# Fitting an antibody to the helical surface of a MarR-type protein

This site poses a problem of mixed chemistry. A tryptophan, a proline and other nonpolar residues lie on helices among acidic and basic side chains, so a binder has to cover the greasy surface while either pairing with the nearby charges or leaving them in water. The target is an HTH marR-type domain-containing protein, and the binder is an antibody Fv. All structures and binding effects described here are computed, not measured.

Target sequence: MRRRMLAQLEPWGITPHHARALRCIGETDRARLRDVADRLRIAARSATEVVDALQEKGLVTREPDPLDRRATLVSPTEDGRRLVEAIDAARAERNAEFFGALTAQDRATLHRILGSLPVE

Starting design: VH: QVQLVQSGAEVKKPGASVKVSCKAFGYTFTKSPIHWVRQAPGQGLEWVGWIDPESGYTRYAQKFQGRVTMTRDTSISTAYMELSRLRSDDTAVYYCARRNYSLSPALDSWGQGTMVTVSS VL: DIQMTQSPSSVSASVGDRVTIACQASQYIVHFLNWYQQRPGKAPQLLIYAADSLYSGVPSRFSGSGSGTDFTLTINSLQPEDFATYYCQQSGVLPATFGGGTKLEIK

The predicted pose of the binder on its target:
């Protein structure tokens, strides 16, 4: 699973940390650097460095917020959206292979364990 | 005017090594990875590996792992590919090509090719 | 590794014809598919990147289409300089893999 994702990131010259940030940016409406830093639980300087790297690699853009011209928004490029889509598709395939390899007894055991955990 | 200029043709005996150079012009060498691709006579294109000139990071196709080494000298904007323990089926034209981060992963500039002939 | 299957392996055509070349990936690659042209004795040259984006300086008679696993290169109104070998390449995952090539010959 980890090796397959690294192989998808290498053509872009980015790390798994960059990929998590890219996904975060894509999932955040009107994302600012502060929003990225808050969601990833990293310092503001670290968020700036990650966004700078993603922009240099053509995966995000910065543009003025049309609703607040003093703010700068970060959003994925078309390539950024396609990369996240590719990662998600590979992850879904790997999950299907993993759960398909479990025996019926293993699935029942897992289901029982998860069902015994507190919810709500 | 991006240009990649490769070293001249080589004739080698089985068991020897070859080192092909690729000098970059017209762009910032450290900002774009160099890929190596080979083509046996009358055959298709085969990816050998790549190097990030800034960090020196490399990834090789499994087929070449253990026999290929890719390096660079940033002071002269030159990438190198060394292939050891040569066999007759290593006879091919070897190309270097640039990955431009301003595009999706694609090789937008290619060297002229270096013919490597392995014969007894 | 992702296998790339090109078809046909060769095609004969005349100046002015329309030619379509197909490329199939063994796994979903979204739009990360490139097309290269290689004239005899020359290095490959980029034609199309990201499935359908025309590289700078490439004539508009070349176009690419497709997504996922099925891709095509179309050449409208063939010119004498278009008789060459064409390769697709997936670029979404390393190792980057090429199709077997399609040789376009003059009839």
């Amino acid at each position: 699973m980890r090796r397959r994702m690294l192989a998808q990131l290498e053509p872009w010259g980015i790390t798994p940390h960059h990929a998590r940030a890219l996904r975060c940016i894509g999932e955040t409406d009107r994302a600012r650097l502060r929003d990225v830093a808050d969601r990833l639980r990293i310092a503001a300087r670290s968020a700036t460095e990650v966004v700078d790297a993603l922009q240099e690699k053509g995966l995000v853009t910065r543009e003025p917020d049309p609703l607040d011209r003093r703010a700068t928004l970060v959003s994925p490029t078309e390539d950024g959206r396609r990369l996240v889509e590719a990662i998600d598709a590979a992850r879904a395939e790997r999950n299907a292979e993993f759960f398909g390899a479990l025996t019926a007894q293993d699935r029942a055991t897992l289901h029982r364990i998860l069902g015994s955990l507190p919810v709500e | 005017q991006v240009q990649l200029v490769q070293s001249g043709a080589e004739v080698k005996k089985p068991g020897a090594s070859v080192k092909v150079s690729c000098k970059a012009f017209g762009y910032t060498f450290t900002k774009s990875p160099i890929h190596w691709v080979r083509q046996a006579p009358g055959q298709g294109l085969e990816w050998v590996g790549w190097i990030d000139p800034e960090s020196g990071y490399t990834r090789y196709a499994q087929k070449f792992q253990g026999r290929v080494t890719m390096t660079r000298d940033t002071s002269i904007s030159t990438a190198y590919m060394e292939l050891s323990r040569l066999r007759s089926d290593d006879t091919a034209v070897y190309y270097c090509a640039r990955r431009n981060y301003s595009l999706s992963p694609a090789l937008d500039s290619w060297g002229q090719g270096t013919m490597v002939t392995v014969s007894s | 590794d992702i296998q790339m299957t090109q078809s046909p392996s060769s095609v004969s055509a005349s100046v002015g014809d329309r030619v379509t070349i197909a490329c199939q990936a063994s796994q979903y690659i979204v739009h990360f598919l490139n097309w290269y042209q290689q004239r005899p004795g020359k290095a490959p040259q980029l034609l199309i990147y990201a499935a359908d984006s025309l590289y700078s300086g490439v004539p508009s008679r070349f176009s690419g289409s497709g997504s996922g696993t099925d891709f095509t290169l179309t050449i409208n109104s063939l010119q004498p300089e278009d008789f060459a070998t064409y390769y697709c390449q997936q670029s979404g995952v390393l190792p980057a893999t090429f199709g077997g090539g399609t040789k376009l010959e003059i009839k």

Binder residues carry H: or L: for the heavy or light chain, and target residues have no prefix. Numbering is sequential along each chain, not by an antibody scheme. Each round edits the parent, the best design so far, and is compared with it.

## The heavy chain at target Glu10 and Asp79

Round 1 makes H:Trp50Lys, and predicted affinity falls sharply relative to the parent. The tryptophan, in CDR-H2, rests against target Glu10, while the lysine variant cannot be placed on the target with confidence. A positive charge beside a glutamate looks attractive, but a thin, flexible chain probably cannot replace the support of a broad ring.

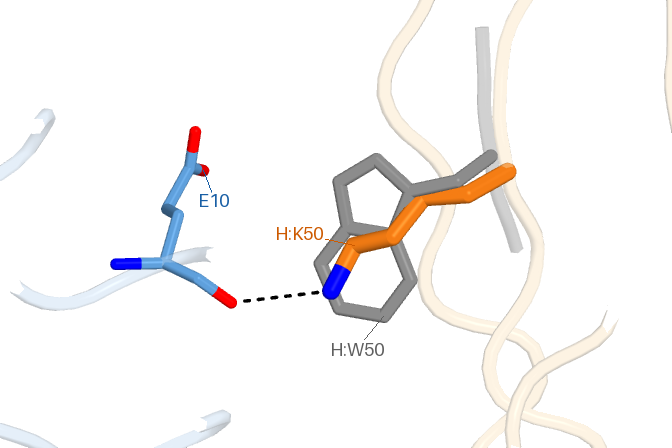
H:Trp50Lys beside target Glu10, with the old side chain in gray, the new one in orange and the target in blue. Here and below, any dashes link polar atoms that lie close in one sampled model; a bond that most other predictions lack is treated as absent in the text.

In round 2, H:Ser104Lys is predicted to strongly disfavor complex formation. This CDR-H3 serine hydrogen-bonds to target Asp79, and no reliable complex emerges with lysine. Although lysine could pair with an aspartate in principle, it may be too long for a spacing suited to a small hydroxyl.

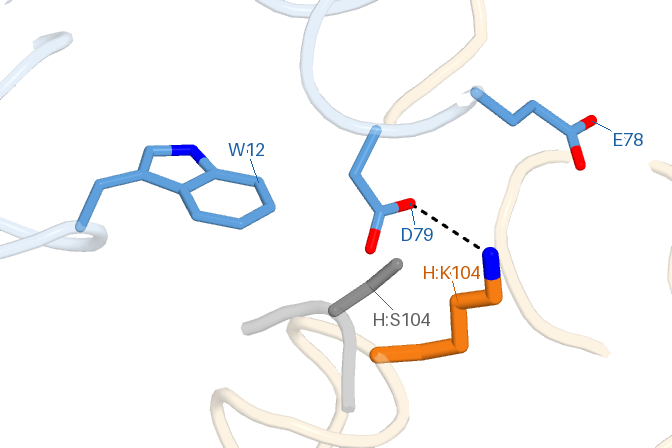
H:Ser104Lys with target Trp12, Glu78 and Asp79.

Round 3 tries H:Arg59Thr, which is neutral as far as modelled binding goes. The CDR-H2 arginine lies against target Glu10 and forms a salt bridge with it. Threonine offers the same residue a hydrogen bond instead, apparently an adequate exchange. The parent keeps its arginine.

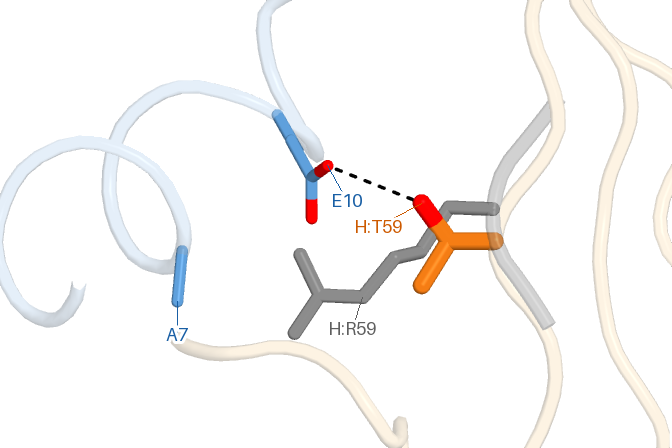
H:Arg59Thr with target Ala7 and Glu10.

## The loops around target Pro11 and Trp12

For round 4's H:Arg99Ile/H:Tyr101Ser variant, computed affinity drops steeply. In the parent's CDR-H3, H:Arg99 hydrogen-bonds to the backbone of target Pro11, and H:Tyr101 lies against Trp12 and Lys57. Isoleucine's side chain cannot make that bond, and serine has no ring to supply the packing. The variant has no dependable bound structure, and either loss could be responsible.

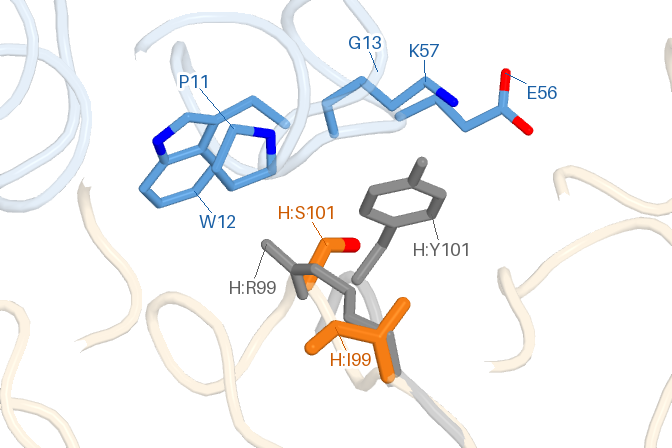
H:Arg99Ile/H:Tyr101Ser laid onto the parent's pose, near target Pro11, Trp12, Glu56 and Lys57.

Round 5's H:Arg59Gln/L:His31Trp is expected to disfavor complex formation heavily. It replaces both the arginine paired with target Glu10 and a CDR-L1 histidine that leans on target Arg82, and the new contacts cannot be resolved. Since threonine is tolerated at H:59, the bulky tryptophan is the likelier cause, though neither edit is tested alone.

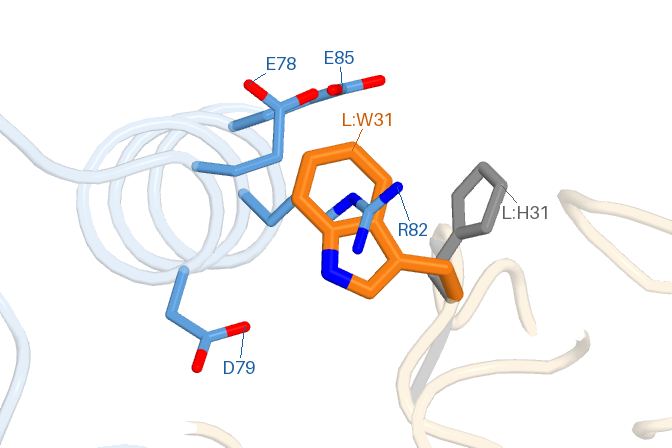
L:His31Trp laid onto the parent's pose, with target Glu78, Asp79, Arg82 and Glu85.

In round 6, H:Pro105Lys is highly detrimental to predicted binding. The CDR-H3 proline sits against target Pro11 and Trp12, whereas the lysine variant finds no convincing fit. Burying a charge against these nonpolar rings would mean stripping away its water with little in return, a plausible reason for the loss.

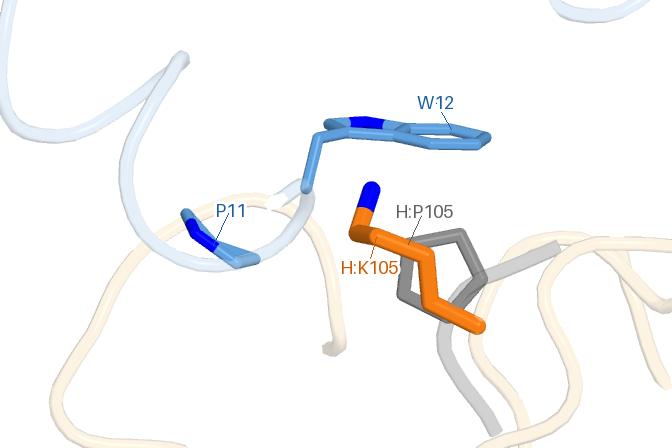
H:Pro105Lys with target Pro11 and Trp12.

Round 7 makes H:Tyr57Asp/H:Leu103Tyr, and predicted affinity rises. In CDR-H2, H:Tyr57 touches and hydrogen-bonds to target Glu10, while H:Leu103 in CDR-H3 only grazes Asp79. Neither replacement holds a lasting contact with the target, but H:Tyr101 gains a hydrogen bond to Lys57. The effect may be indirect, through the way CDR-H3 sits, and this round cannot assign it to either edit. Both pass into the new parent.

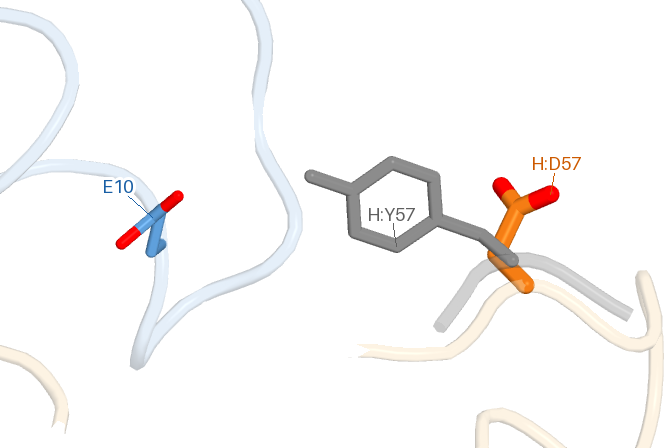
H:Tyr57Asp with target Glu10.

In round 8, H:Tyr101Lys is predicted to work strongly against complex formation. The tyrosine now both packs against target Trp12 and Lys57 and hydrogen-bonds to the latter. With lysine, no trustworthy complex is found. Losing the ring and bringing a positive charge toward Lys57 could both hurt, and the first explanation also fits the serine of round 4.

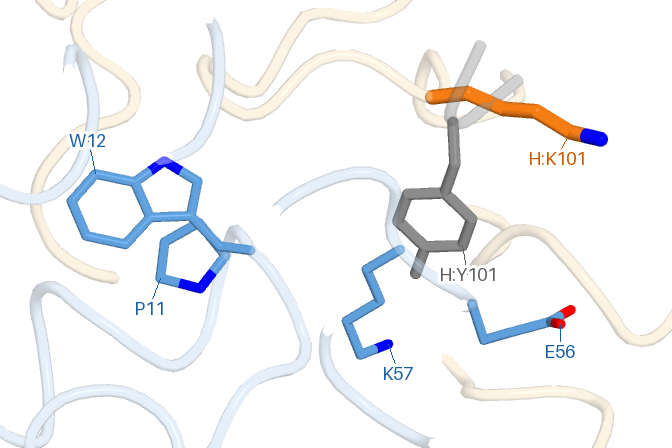
H:Tyr101Lys with target Pro11, Trp12, Glu56 and Lys57.

Round 9 tries H:Pro105Leu, which benefits modelled binding and is carried forward. Leucine covers target Pro11 and Trp12 just as proline does, while H:Arg99 shifts its packing from Trp12 to Pro11. Taken with round 6, this suggests that the position needs a nonpolar side chain more than it needs proline's rigid ring. Leucine may simply fill the space better.

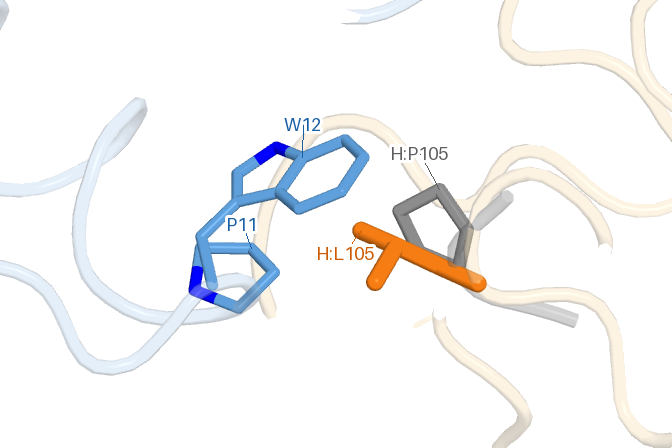
H:Pro105Leu with target Pro11 and Trp12.

## Target Arg82 and the stretch from Ala7 to Pro11

With L:His31Ala in round 10, computed affinity rises, and the variant becomes the parent. Histidine rests on target Arg82, which alanine hardly reaches, so added contact does not explain the gain. A small residue may relieve crowding or leave the arginine better hydrated. That reading also agrees with the poor result of the pair that puts tryptophan here in round 5.

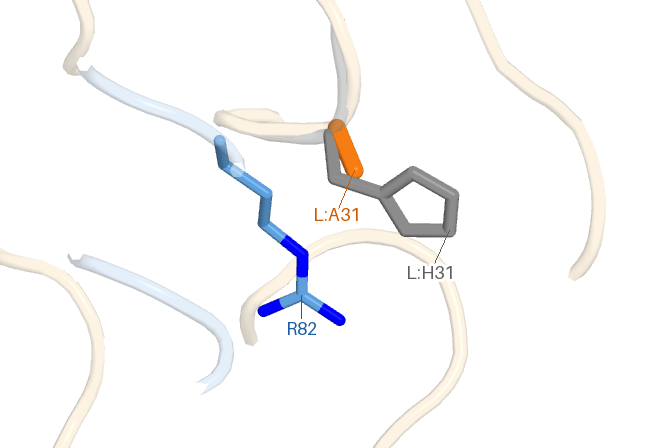
L:His31Ala with target Arg82.

Round 11's H:Arg99Gln is expected to favor complex formation and joins the parent. Glutamine keeps the hydrogen bond to the backbone of target Pro11, though it gives up arginine's packing there. A neutral amide probably makes this bond at a lower cost in lost hydration than a charged group does. The isoleucine of round 4 is also uncharged, but lacks the donor.

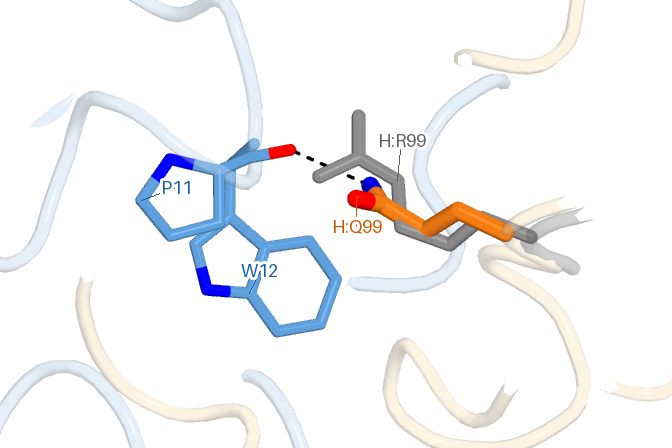
H:Arg99Gln with target Pro11 and Trp12.

In round 12, L:Val93Gln is neutral for predicted binding. The CDR-L3 valine touches target Ala7 and Gln8, and glutamine retains only the contact with Ala7. The position seems able to take a longer, polar side chain without profiting from it, so valine stays.

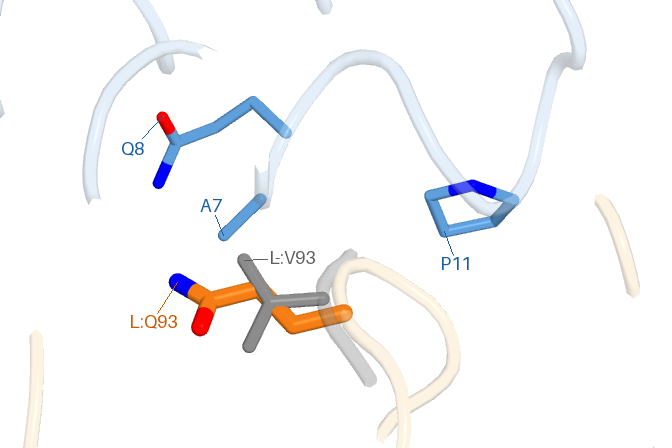
L:Val93Gln with target Ala7, Gln8 and Pro11.

## CDR-H2 and the middle of CDR-H3

For the H:Asp57Ser variant of round 13, predicted affinity stays level. Neither side chain engages the target steadily, and removing the negative charge makes no evident difference. The parent is unchanged.

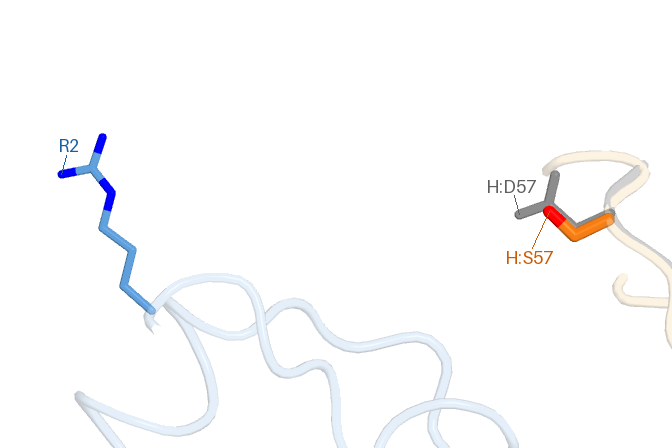
H:Asp57Ser with target Arg2.

Round 14's H:Asp57Tyr is predicted to leave complex formation unaffected, and aspartate remains. The edit restores the starting residue, but the tyrosine does not recover its earlier hold on target Glu10. With aspartate, serine and tyrosine all faring alike, H:Leu103Tyr becomes the likelier source of round 7's gain. That is only an inference, because the parent has changed elsewhere since then.

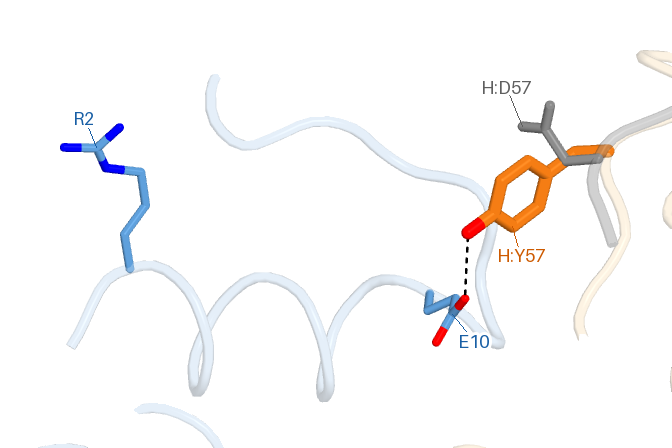
H:Asp57Tyr with target Arg2 and Glu10.

Round 15 makes H:Ser55Asn/H:Ser102Phe, a pair that is very detrimental to modelled binding. Neither serine, the first in CDR-H2 and the second in CDR-H3, has a persistent target contact, yet the variant yields no credible complex. The contacts do not explain this, although a large ring at H:102 might crowd the interface or distort the loop beside H:Tyr101.

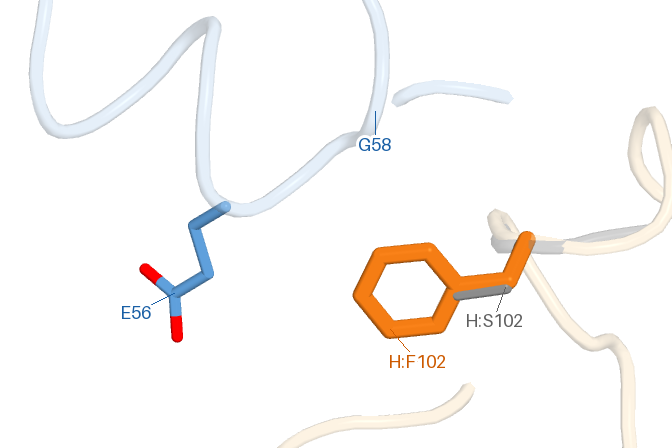
H:Ser102Phe laid onto the parent's pose, with target Glu56 and Gly58.

With H:Ser102Phe/H:Tyr103Leu in round 16, computed affinity falls far below the parent's. Neither original residue holds the target steadily, and the variant's placement is uncertain. Phenylalanine at H:102 is shared with the previous round, which makes it the main suspect. It is never tested alone, however, and returning H:103 to leucine may add a cost of its own.

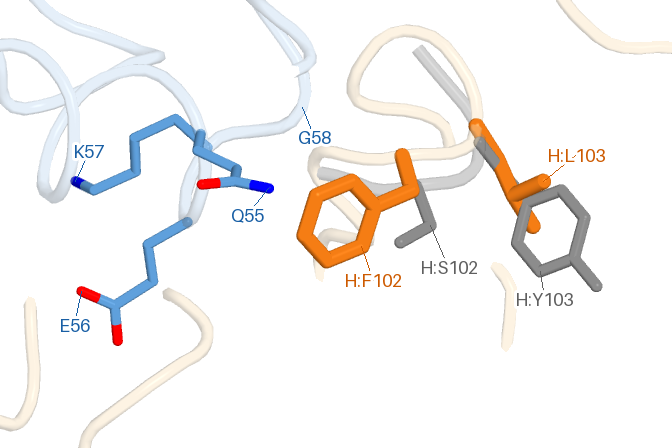
H:Ser102Phe/H:Tyr103Leu laid onto the parent's pose, with target Gln55, Glu56, Lys57 and Gly58.

In round 17, H:Ser104Ala is expected to strongly disfavor complex formation, so the parent stands. Alanine removes just the hydroxyl that bonds to target Asp79, and no well-defined complex remains. Excess size could account for the lysine result in round 2, but not for this one. Loss of the short hydrogen bond is the simplest explanation that fits both.

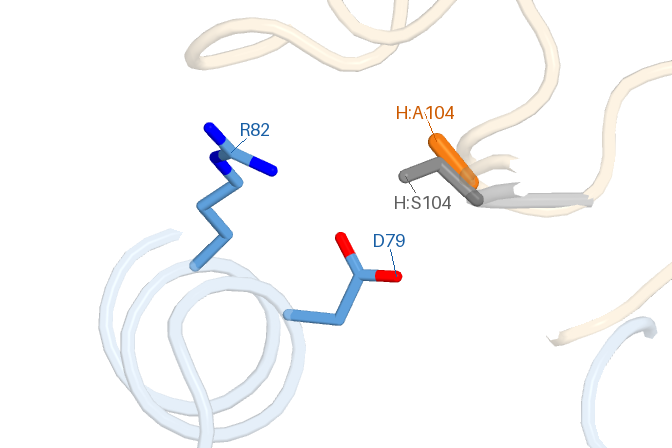
H:Ser104Ala laid onto the parent's pose, with target Asp79 and Arg82.

## The whole interface

The best design is the parent established in round 11. It carries H:Tyr57Asp/H:Arg99Gln/H:Leu103Tyr/H:Pro105Leu/L:His31Ala and is predicted to bind far better than the start, with a confidently modelled interface.

Final design: VH: QVQLVQSGAEVKKPGASVKVSCKAFGYTFTKSPIHWVRQAPGQGLEWVGWIDPESGDTRYAQKFQGRVTMTRDTSISTAYMELSRLRSDDTAVYYCARQNYSYSLALDSWGQGTMVTVSS VL: DIQMTQSPSSVSASVGDRVTIACQASQYIVAFLNWYQQRPGKAPQLLIYAADSLYSGVPSRFSGSGSGTDFTLTINSLQPEDFATYYCQQSGVLPATFGGGTKLEIK

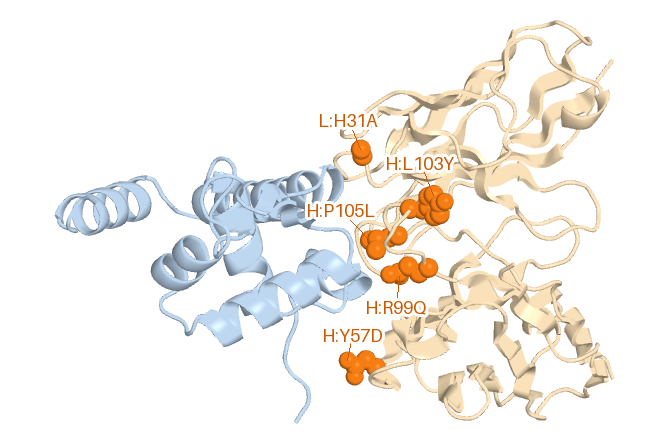
The final complex, with the target in pale blue, the binder in pale orange and the side chains that differ from the start as orange spheres.

The predictions favor a binder that covers target Pro11 and Trp12 with uncharged side chains and adds well-placed hydrogen bonds. In CDR-H3, that means a nonpolar leucine at H:105, a tyrosine at H:101 against Trp12 and Lys57, a neutral donor such as glutamine at H:99 for the Pro11 backbone, and a serine hydroxyl at H:104 for Asp79. Tyrosine at H:103 may help indirectly. Tryptophan is preferred to lysine at H:50, although it is not among the final design's main contacts.

The light chain extends the modelled interface. L:Phe32 lies against target Trp12, Arg82 and Leu83, L:Leu94 against Glu10 and Pro11, and L:Tyr28 and L:Val30 along the helix from Arg82 to Ala89. These positions are never edited, so their preferences are untested, as is the need for the salt bridge from H:Lys31 to Glu56. A small side chain is favored at L:31, while H:57, H:59 and L:93 tolerate the single edits tried.

The predictions argue against lysine at H:50, H:101, H:104 or H:105, against removing the hydroxyl at H:104 and, less certainly, against bulky rings at H:102 and L:31. For all the acidic residues on this surface, they favor close nonpolar fit and neutral hydrogen bond donors over added positive charge.